# Nanobody mutants against a VapC family toxin

The starting design is a 112-residue nanobody (VHH) directed at a bacterial VapC family toxin from a type II toxin-antitoxin system. All structures and mutation effects here come from computation, and none was measured in an experiment.

Target sequence: MRVLLDTHTFLWAGLNSPKLSEHARAIFDDPAAQVSVSVVSLWEIAIKLGKGTLNLSEPFEPFVNRVLQELVVDRLPIKMPHLNCLTSLPYHHRDPFDRLLIAQALAEGVPLLSADAELDAYGLQRIW

Starting nanobody: EVQLVESGGGLVQAGGSLRLSCVASGITIKNDQMAWYRQPPGNERDWVATIIGSLTYYADSVKGRFTVSRDNAKNTLYLQMNSLEPEDTATYYCWDVDHKIWGQGTLVTVSS

Predicted structure:
């Protein structure tokens, strides 16, 4: 099973937050699961750290590398099919990071692991 | 009254094909984003396919076997299902993303 994380889910998993659902935890524990984080989410995290709207006890690169290694998470780059999908998405959701994550989930044909029920408006698979 | 009505479900043997229809009334779906979902017995509703304008997107589990399409003259969304497997057994629902309306569902049973 392939799964794409949203930004908050990546952070919560890396911080071992109680905000992760039981279902989300089970996915990280499943050896058959192929979990990915988008470079879009990593970009969003870097921006928030630079602005001071997000704080981590570790520097950015060590934090990301630790989470990728410990949770066996692959990086998903931005590809042309993702951008093509994005050009047709409605503006129900204005956050540019979320919009590109939605487009990636649709184009890859994978569920998006996200607590944000507003994403259901995009005709994708959201799990939580 | 505004509604979506699915039809075309039934019992089919593994390897077979079915074509589902979702007929809209009270609204026009021509420019709408439409999706198919399915709910296996005792499980949550899973995404199957989405059509946005001329673009189509599919869940990994159905890629290459299922095709979503739309006939604007008939105000109807279709799901062509080929090479059916027992794991495709579910109630299939159409979803109008823009109007936020579900159909009533049509049951597909795939026997081994």
């Amino acid at each position: 099973m392939r799964v794409l994380l949203d930004t908050h889910t990546f952070l919560w998993a890396g911080l071992n937050s109680p905000k992760l659902s039981e279902h989300a935890r089970a996915i990280f524990d499943d050896p058959a699961a192929q979990v990915s984080v988008s470079v879009v989410s990593l970009w969003e995290i870097a921006i928030k750290l630079g602005k001071g709207t997000l704080n981590l006890s570790e520097p950015f690169e060590p934090f990301v590398n630790r989470v990728l290694q410990e949770l066996v998470v692959d990086r998903l780059p931005i590809k042309m099919p993702h951008l093509n999908c994005l050009t047709s998405l409605p503006y129900h959701h204005r956050d540019p990071f979320d919009r590109l994550l939605i487009a990636q989930a649709l184009a890859e044909g994978v569920p998006l692991l996200s607590a944000d029920a507003e994403l259901d408006a995009y005709g994708l698979q959201r799990i939580w | 009254e505004v509604q979506l009505v699915e039809s075309g479900g039934g019992l089919v043997q593994a390897g077979g094909s079915l074509r589902l229809s979702c007929v809209a009334s009270g609204i026009t779906i021509k420019n709408d984003q439409m999706a198919w979902y399915r709910q296996p017995p005792g499980n949550e509703r899973d995404w199957v396919a989405t059509i946005i304008g001329s673009l189509t997107y599919y869940a990994d589990s159905v890629k290459g076997r299922f095709t979503v399409s739309r006939d604007n003259a008939k105000n109807t969304l279709y799901l062509q299902m080929n090479s059916l497997e027992p794991e495709d057994t579910a109630t299939y629902y159409c979803w109008d993303v823009d109007h936020k309306i579900w159909g009533q569902g049509t049951l597909v049973t795939v026997s081994s």

Residues are numbered sequentially along each chain, not by an antibody scheme.

The nanobody uses its framework as well as its CDRs. Framework residues Tyr37 and Trp47 lie against the target's Gly123 to Gln125 loop and hydrogen bond to its backbone, and Trp47 also touches target Leu106 and Gly109. Nanobody Asp60 forms a salt bridge with target Arg2, while nanobody Lys63 sits near that same positive charge and hydrogen bonds to the backbone of target Glu108. In CDR2, Thr50, Ile52 and Tyr57 meet helical target residues, including Cys85, Ser88 and Leu106. Gln33 in CDR1 rests on target Pro90, and Val97 in CDR3 on target Tyr122.

Each mutation is made in the nanobody and compared with the running best, initially this design.

## 1. Gln33Met

With Gln33Met in CDR1, predicted binding is stronger. Glutamine packs against target Pro90, whereas methionine keeps that contact and also reaches Leu89 and Tyr122. A flexible, nonpolar side chain probably suits this hydrophobic patch better than a polar amide does. The mutant becomes the running best.

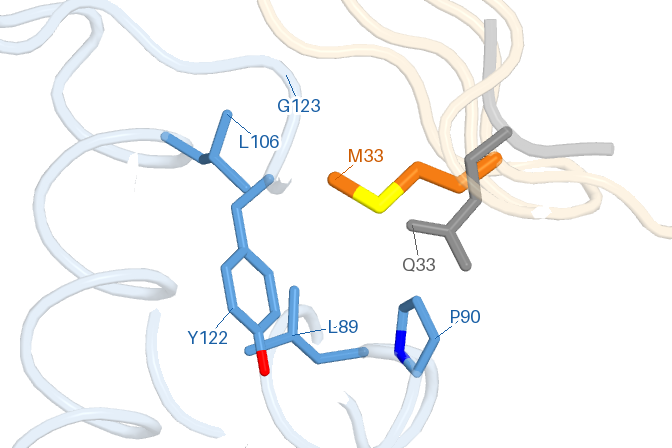
Gln33Met near target Leu89, Pro90 and Tyr122, with the old side chain gray, the new one orange and target residues blue, as in all close-ups. These views use one predicted model apiece and draw its polar contacts as dashes; the description keeps to bonds found in a majority of the models.

## 2. Tyr57Trp

Tyr57Trp in CDR2 is strongly disfavored by the calculation. Tyrosine lies against Cys85, Leu106 and Ala107 on the target's helices, but the tryptophan mutant has no reliable modelled pose. The larger ring system may not fit that surface, and the running best keeps Tyr57.

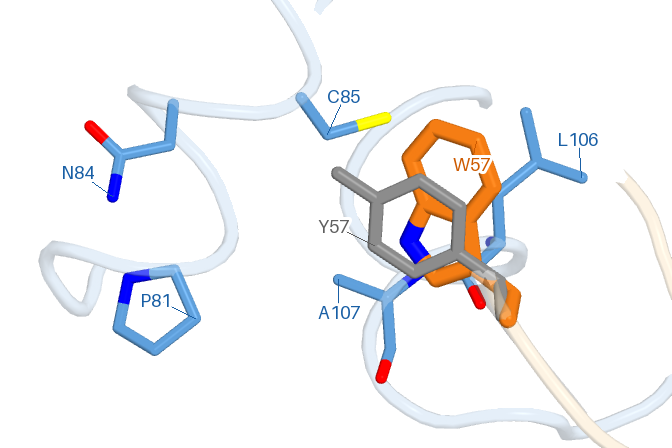
Tyr57Trp with target Cys85, Leu106 and Ala107.

## 3. Thr50Tyr

The CDR2 mutant Thr50Tyr is predicted to bind far worse. Threonine both packs against target Leu106 and hydrogen bonds to the backbone of Gly123. With tyrosine, the nanobody cannot be placed confidently. A large ring plausibly crowds the site and holds its hydroxyl too far out to replace threonine's. Thr50 stays.

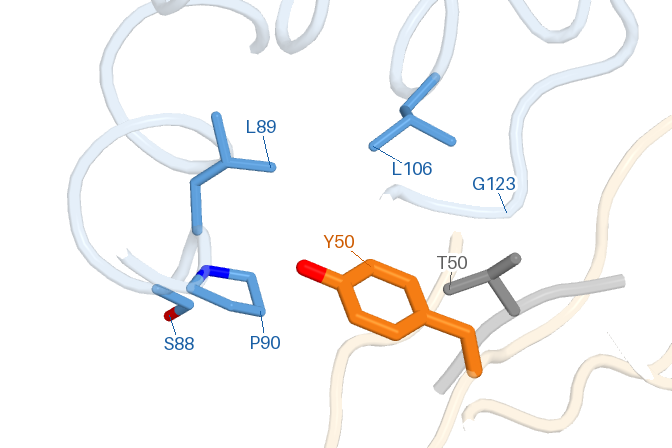
Thr50Tyr with target Leu106 and Gly123.

## 4. Thr50Val

Predicted binding is much weaker for Thr50Val, which is also set aside. No dependable pose emerges, even though valine is nearly the same shape as threonine. Valine lacks the hydroxyl, which suggests that the hydrogen bond to target Gly123 matters and that nonpolar contact with Leu106 is not enough.

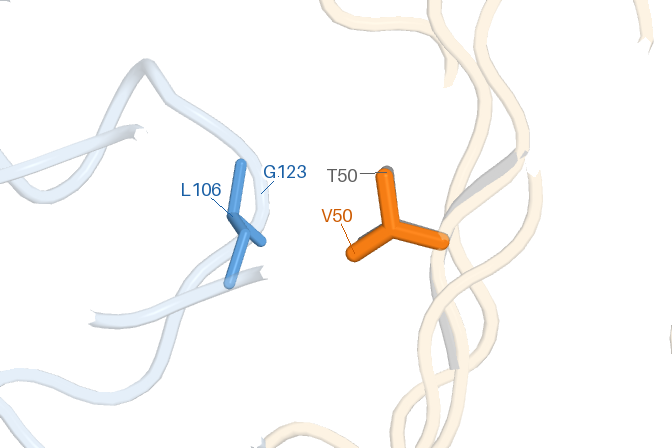
Thr50Val laid onto the earlier design's pose, beside target Leu106 and Gly123.

## 5. Ile52Tyr

Ile52Tyr, also in CDR2, is predicted to bind much worse. Isoleucine rests on target Ser88, while the tyrosine mutant settles into no convincing pose. There may be too little room for an aromatic ring against this helix. The running best is unchanged.

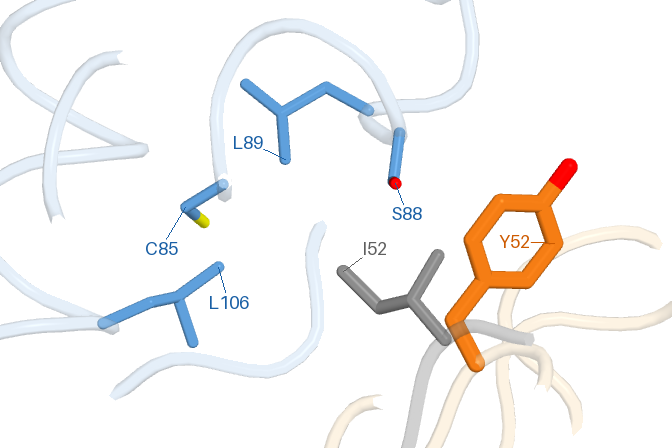
Ile52Tyr with target Cys85, Ser88 and Leu89.

## 6. Val97Ala

Val97Ala in CDR3 leaves predicted binding about the same. Valine's packing against target Tyr122 is lost, and alanine only grazes His92 and Ala121. That packing therefore seems to contribute little. With no clear gain, the running best keeps Val97.

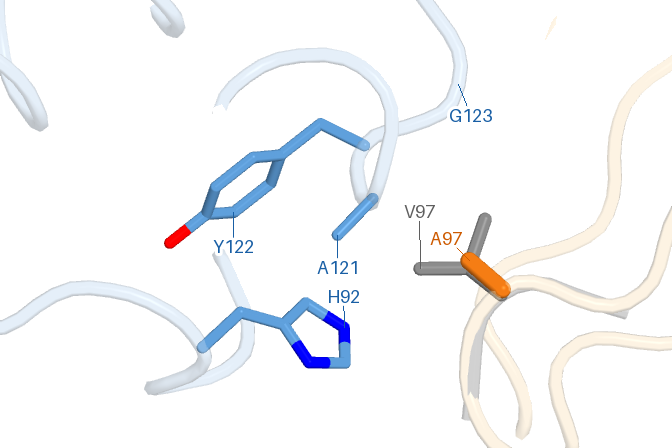
Val97Ala with target His92, Ala121 and Tyr122.

## 7. Ile52Thr

The calculation is essentially indifferent to Ile52Thr. Threonine still packs against target Ser88 and adds a hydrogen bond to its backbone, and the backbone of nanobody Val97 gains one to target His92. These bonds may only offset the cost of a smaller, more polar side chain. The mutation is not carried forward.

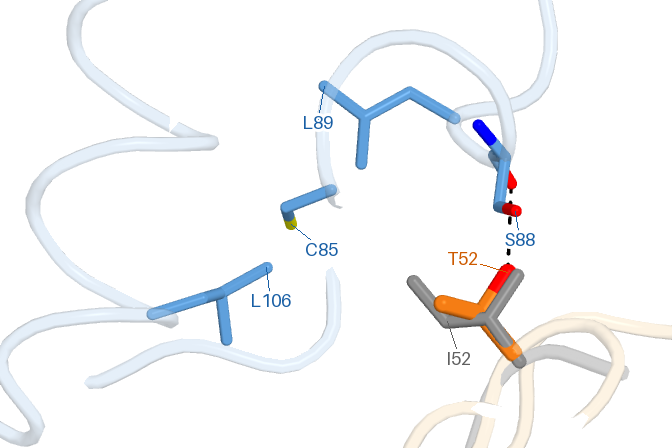
Ile52Thr with target Ser88 and Leu89.

## 8. Ile52Trp

For Ile52Trp, predicted binding is far weaker. Isoleucine's contact with target Ser88 gives way to a complex that cannot be modelled with confidence. Together with the tyrosine and threonine mutants, this points to a size limit at position 52, where compact branched residues fit and large rings apparently do not. Ile52 remains.

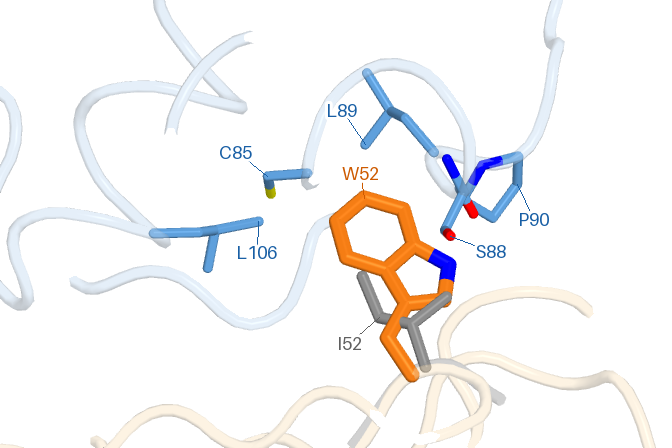
Ile52Trp with target Ser88, Leu89 and Pro90.

## 9. Met33Ile

Met33Ile is disfavored by the calculation. Isoleucine holds on to target Pro90 but loses Leu89 and Tyr122, so reach appears to matter here as well as hydrophobicity. Nanobody Lys63 is no longer close to the like charge of target Arg2, but any relief does not make up the loss. Met33 is retained.

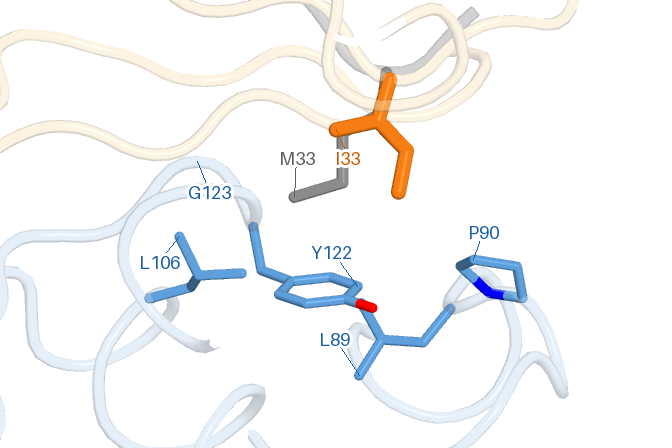
Met33Ile with target Leu89, Pro90 and Tyr122.

## 10. Tyr57Glu

The Tyr57Glu mutant is predicted to bind far worse and is dropped. It yields no trustworthy pose, so its contacts are unknown. A carboxylate is presumably a poor substitute for a ring on the largely nonpolar surface of target Cys85, Leu106 and Ala107.

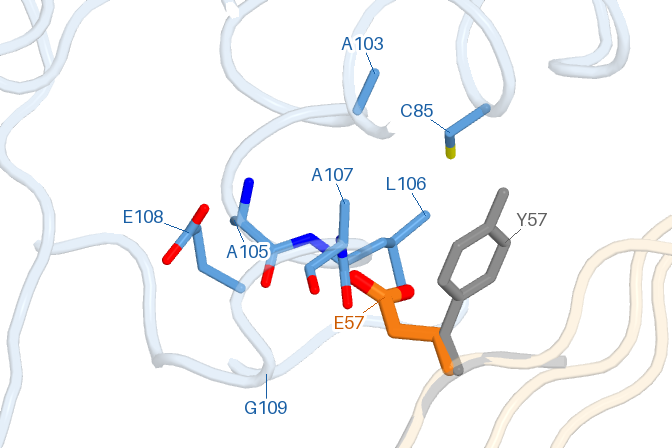
Tyr57Glu laid onto the earlier design's pose, near target Cys85, Leu106 and Ala107.

## 11. Tyr57His

Predicted binding is weaker with Tyr57His. Histidine leaves tyrosine's partners for target Gly109, and the whole pose shifts. Nanobody Met33 trades target Leu89 for Leu106, and Tyr37 moves a hydrogen bond from the backbone of target Leu124 to that of Asp120. Nanobody Ile52 picks up target Leu89, while Trp47 loses Leu106. The smaller, more polar ring seems unable to hold the original arrangement, and Tyr57 stays.

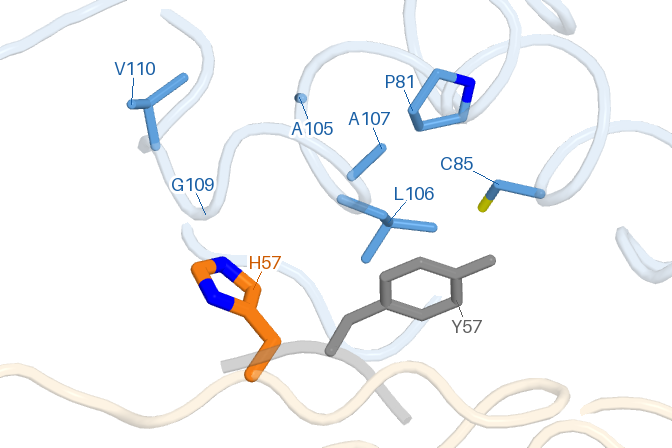
Tyr57His with target Cys85, Leu106, Ala107 and Gly109.

## 12. Tyr57Arg

The calculation heavily disfavors Tyr57Arg. Tyrosine's packing on the target helices is replaced by no well-defined binding mode. Since both charges and both larger and smaller rings all do worse, the site appears to need something close to tyrosine's size and neutral aromatic face. The running best stands.

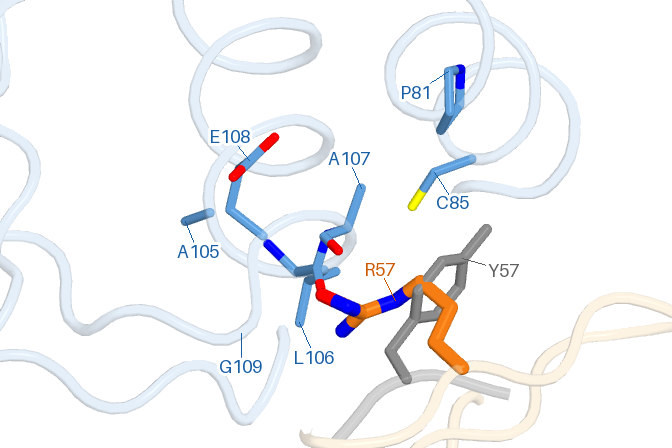
Tyr57Arg with target Cys85, Leu106, Ala107 and Glu108.

## 13. Ala59Val

Ala59Val in CDR2 makes no appreciable difference to predicted binding. Both residues merely brush target Gly109, so the added methyl groups seem to find nothing to pack against. The proximity of nanobody Lys63 to target Arg2 disappears, again without evident benefit. Ala59 is kept.

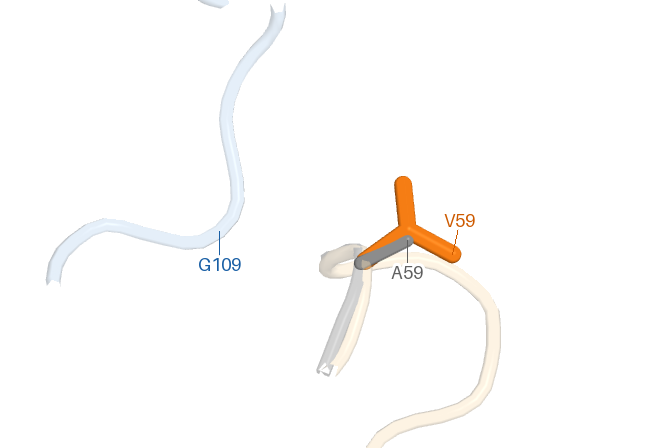
Ala59Val beside target Gly109.

## 14. Val97Ser

The Val97Ser mutant is predicted to bind better. Serine exchanges valine's packing on target Tyr122 for a hydrogen bond to the backbone of Ala121, and nanobody Ala35 comes into contact with target Gly123. Because alanine at position 97 was neutral, the gain probably comes from the hydroxyl rather than from smaller size alone. Ser97 joins Met33 in the running best.

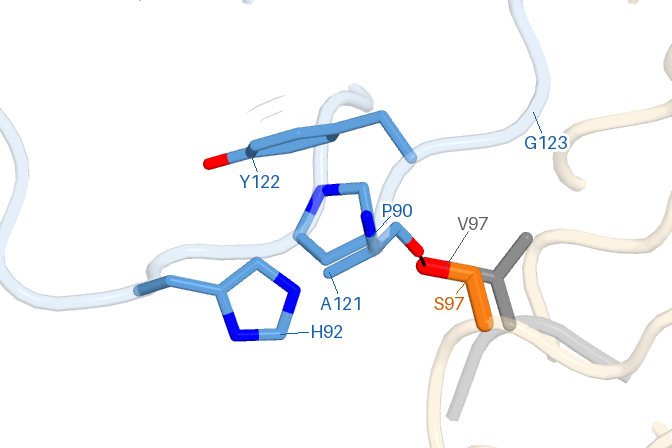
Val97Ser with target His92, Ala121 and Tyr122.

## 15. Gly53Lys

Gly53Lys in CDR2 is favored by the calculation. Glycine has no persistent contact with the target, and lysine touches Ser88 only lightly, so the contacts do not explain the gain. The running best now carries Met33, Lys53 and Ser97.

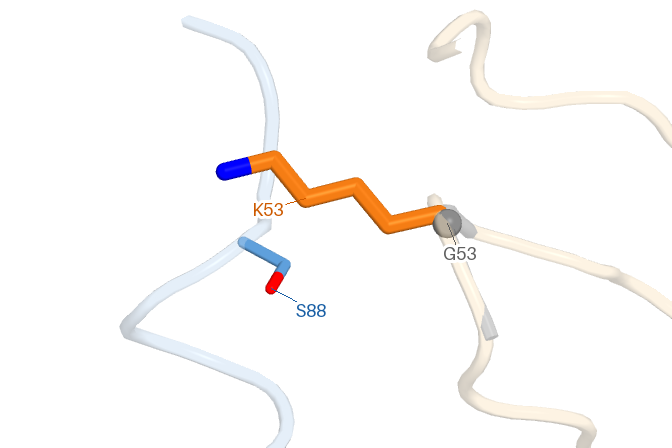
Gly53Lys beside target Ser88.

## 16. Met33Ala

With Met33Ala, predicted binding is much weaker. In the running best, methionine packs against target Leu89, Pro90, Tyr122 and Gly123, of which alanine reaches only Pro90. Nanobody Tyr37 also loses a hydrogen bond to the backbone of target Tyr122, and Trp95 loses its packing on target Ala121. Methionine may thus help seat its neighbors on this loop, and it stays.

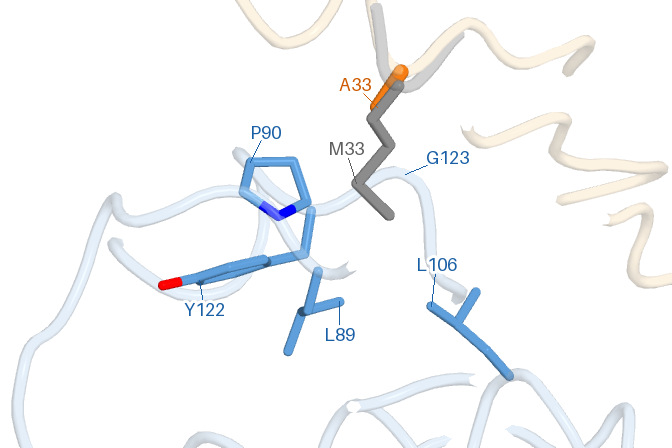
Met33Ala with target Leu89, Pro90, Tyr122 and Gly123.

## 17. Met33Ile

Made this time alongside Lys53 and Ser97, Met33Ile is predicted to bind far worse. Isoleucine touches target Pro90 and Tyr122 but misses Leu89 and Gly123. The same Tyr37 and Trp95 contacts vanish as with alanine, and nanobody Lys63 is no longer near target Arg2. A shorter, branched chain again seems unable to span the patch, so Met33 is kept.

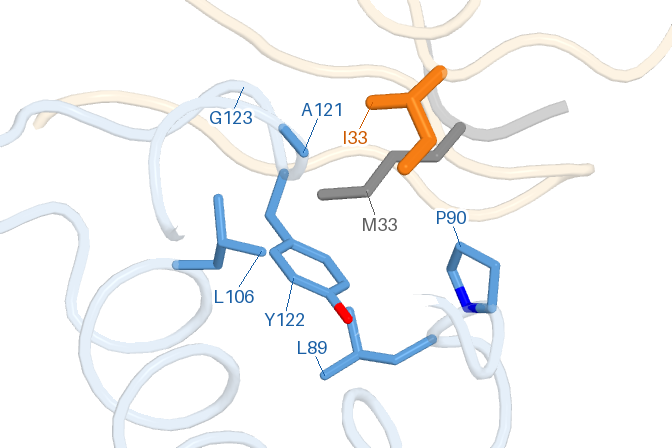
Met33Ile with target Leu89, Pro90, Ala121, Tyr122 and Gly123.

## The final design and what the target favors

The best design overall combines Gln33Met, Gly53Lys and Val97Ser. It is predicted to bind far better than the starting nanobody, and its interface is modelled with confidence.

Final nanobody: EVQLVESGGGLVQAGGSLRLSCVASGITIKNDMMAWYRQPPGNERDWVATIIKSLTYYADSVKGRFTVSRDNAKNTLYLQMNSLEPEDTATYYCWDSDHKIWGQGTLVTVSS

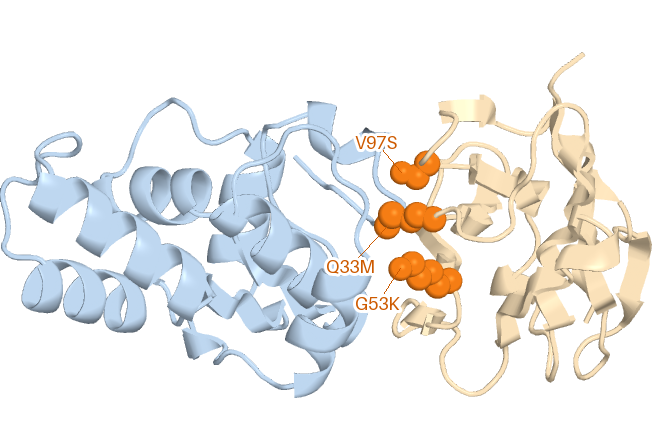
The whole final complex, with the target pale blue, the nanobody pale orange and side chains that differ from the start as orange spheres.

The predictions favor a binder that covers the target's nonpolar patches while hydrogen bonding to the backbone from Ala121 to Gln125. Nanobody Tyr37, Trp47 and Trp95 supply several of these bonds, and Asp60 pairs with target Arg2, although none of these positions was mutated.

Among the tested nanobody positions, 33 does best with a long, flexible, nonpolar methionine spanning target Leu89, Pro90, Tyr122 and Gly123. Position 57 favors tyrosine against target Cys85, Leu106 and Ala107. Small hydroxyl side chains suit positions 50 and 97, with Thr50 bonding to the backbone of target Gly123, and Ser97 to that of Ala121 and, in the final model, to His92. Position 52 accepts compact isoleucine or threonine, position 59 takes alanine or valine equally, and lysine is preferred to glycine at 53 for no clear reason.

The calculations argue against large rings at 50 and 52, removing the hydroxyl at 50, shorter side chains at 33, and charges or differently sized rings at 57.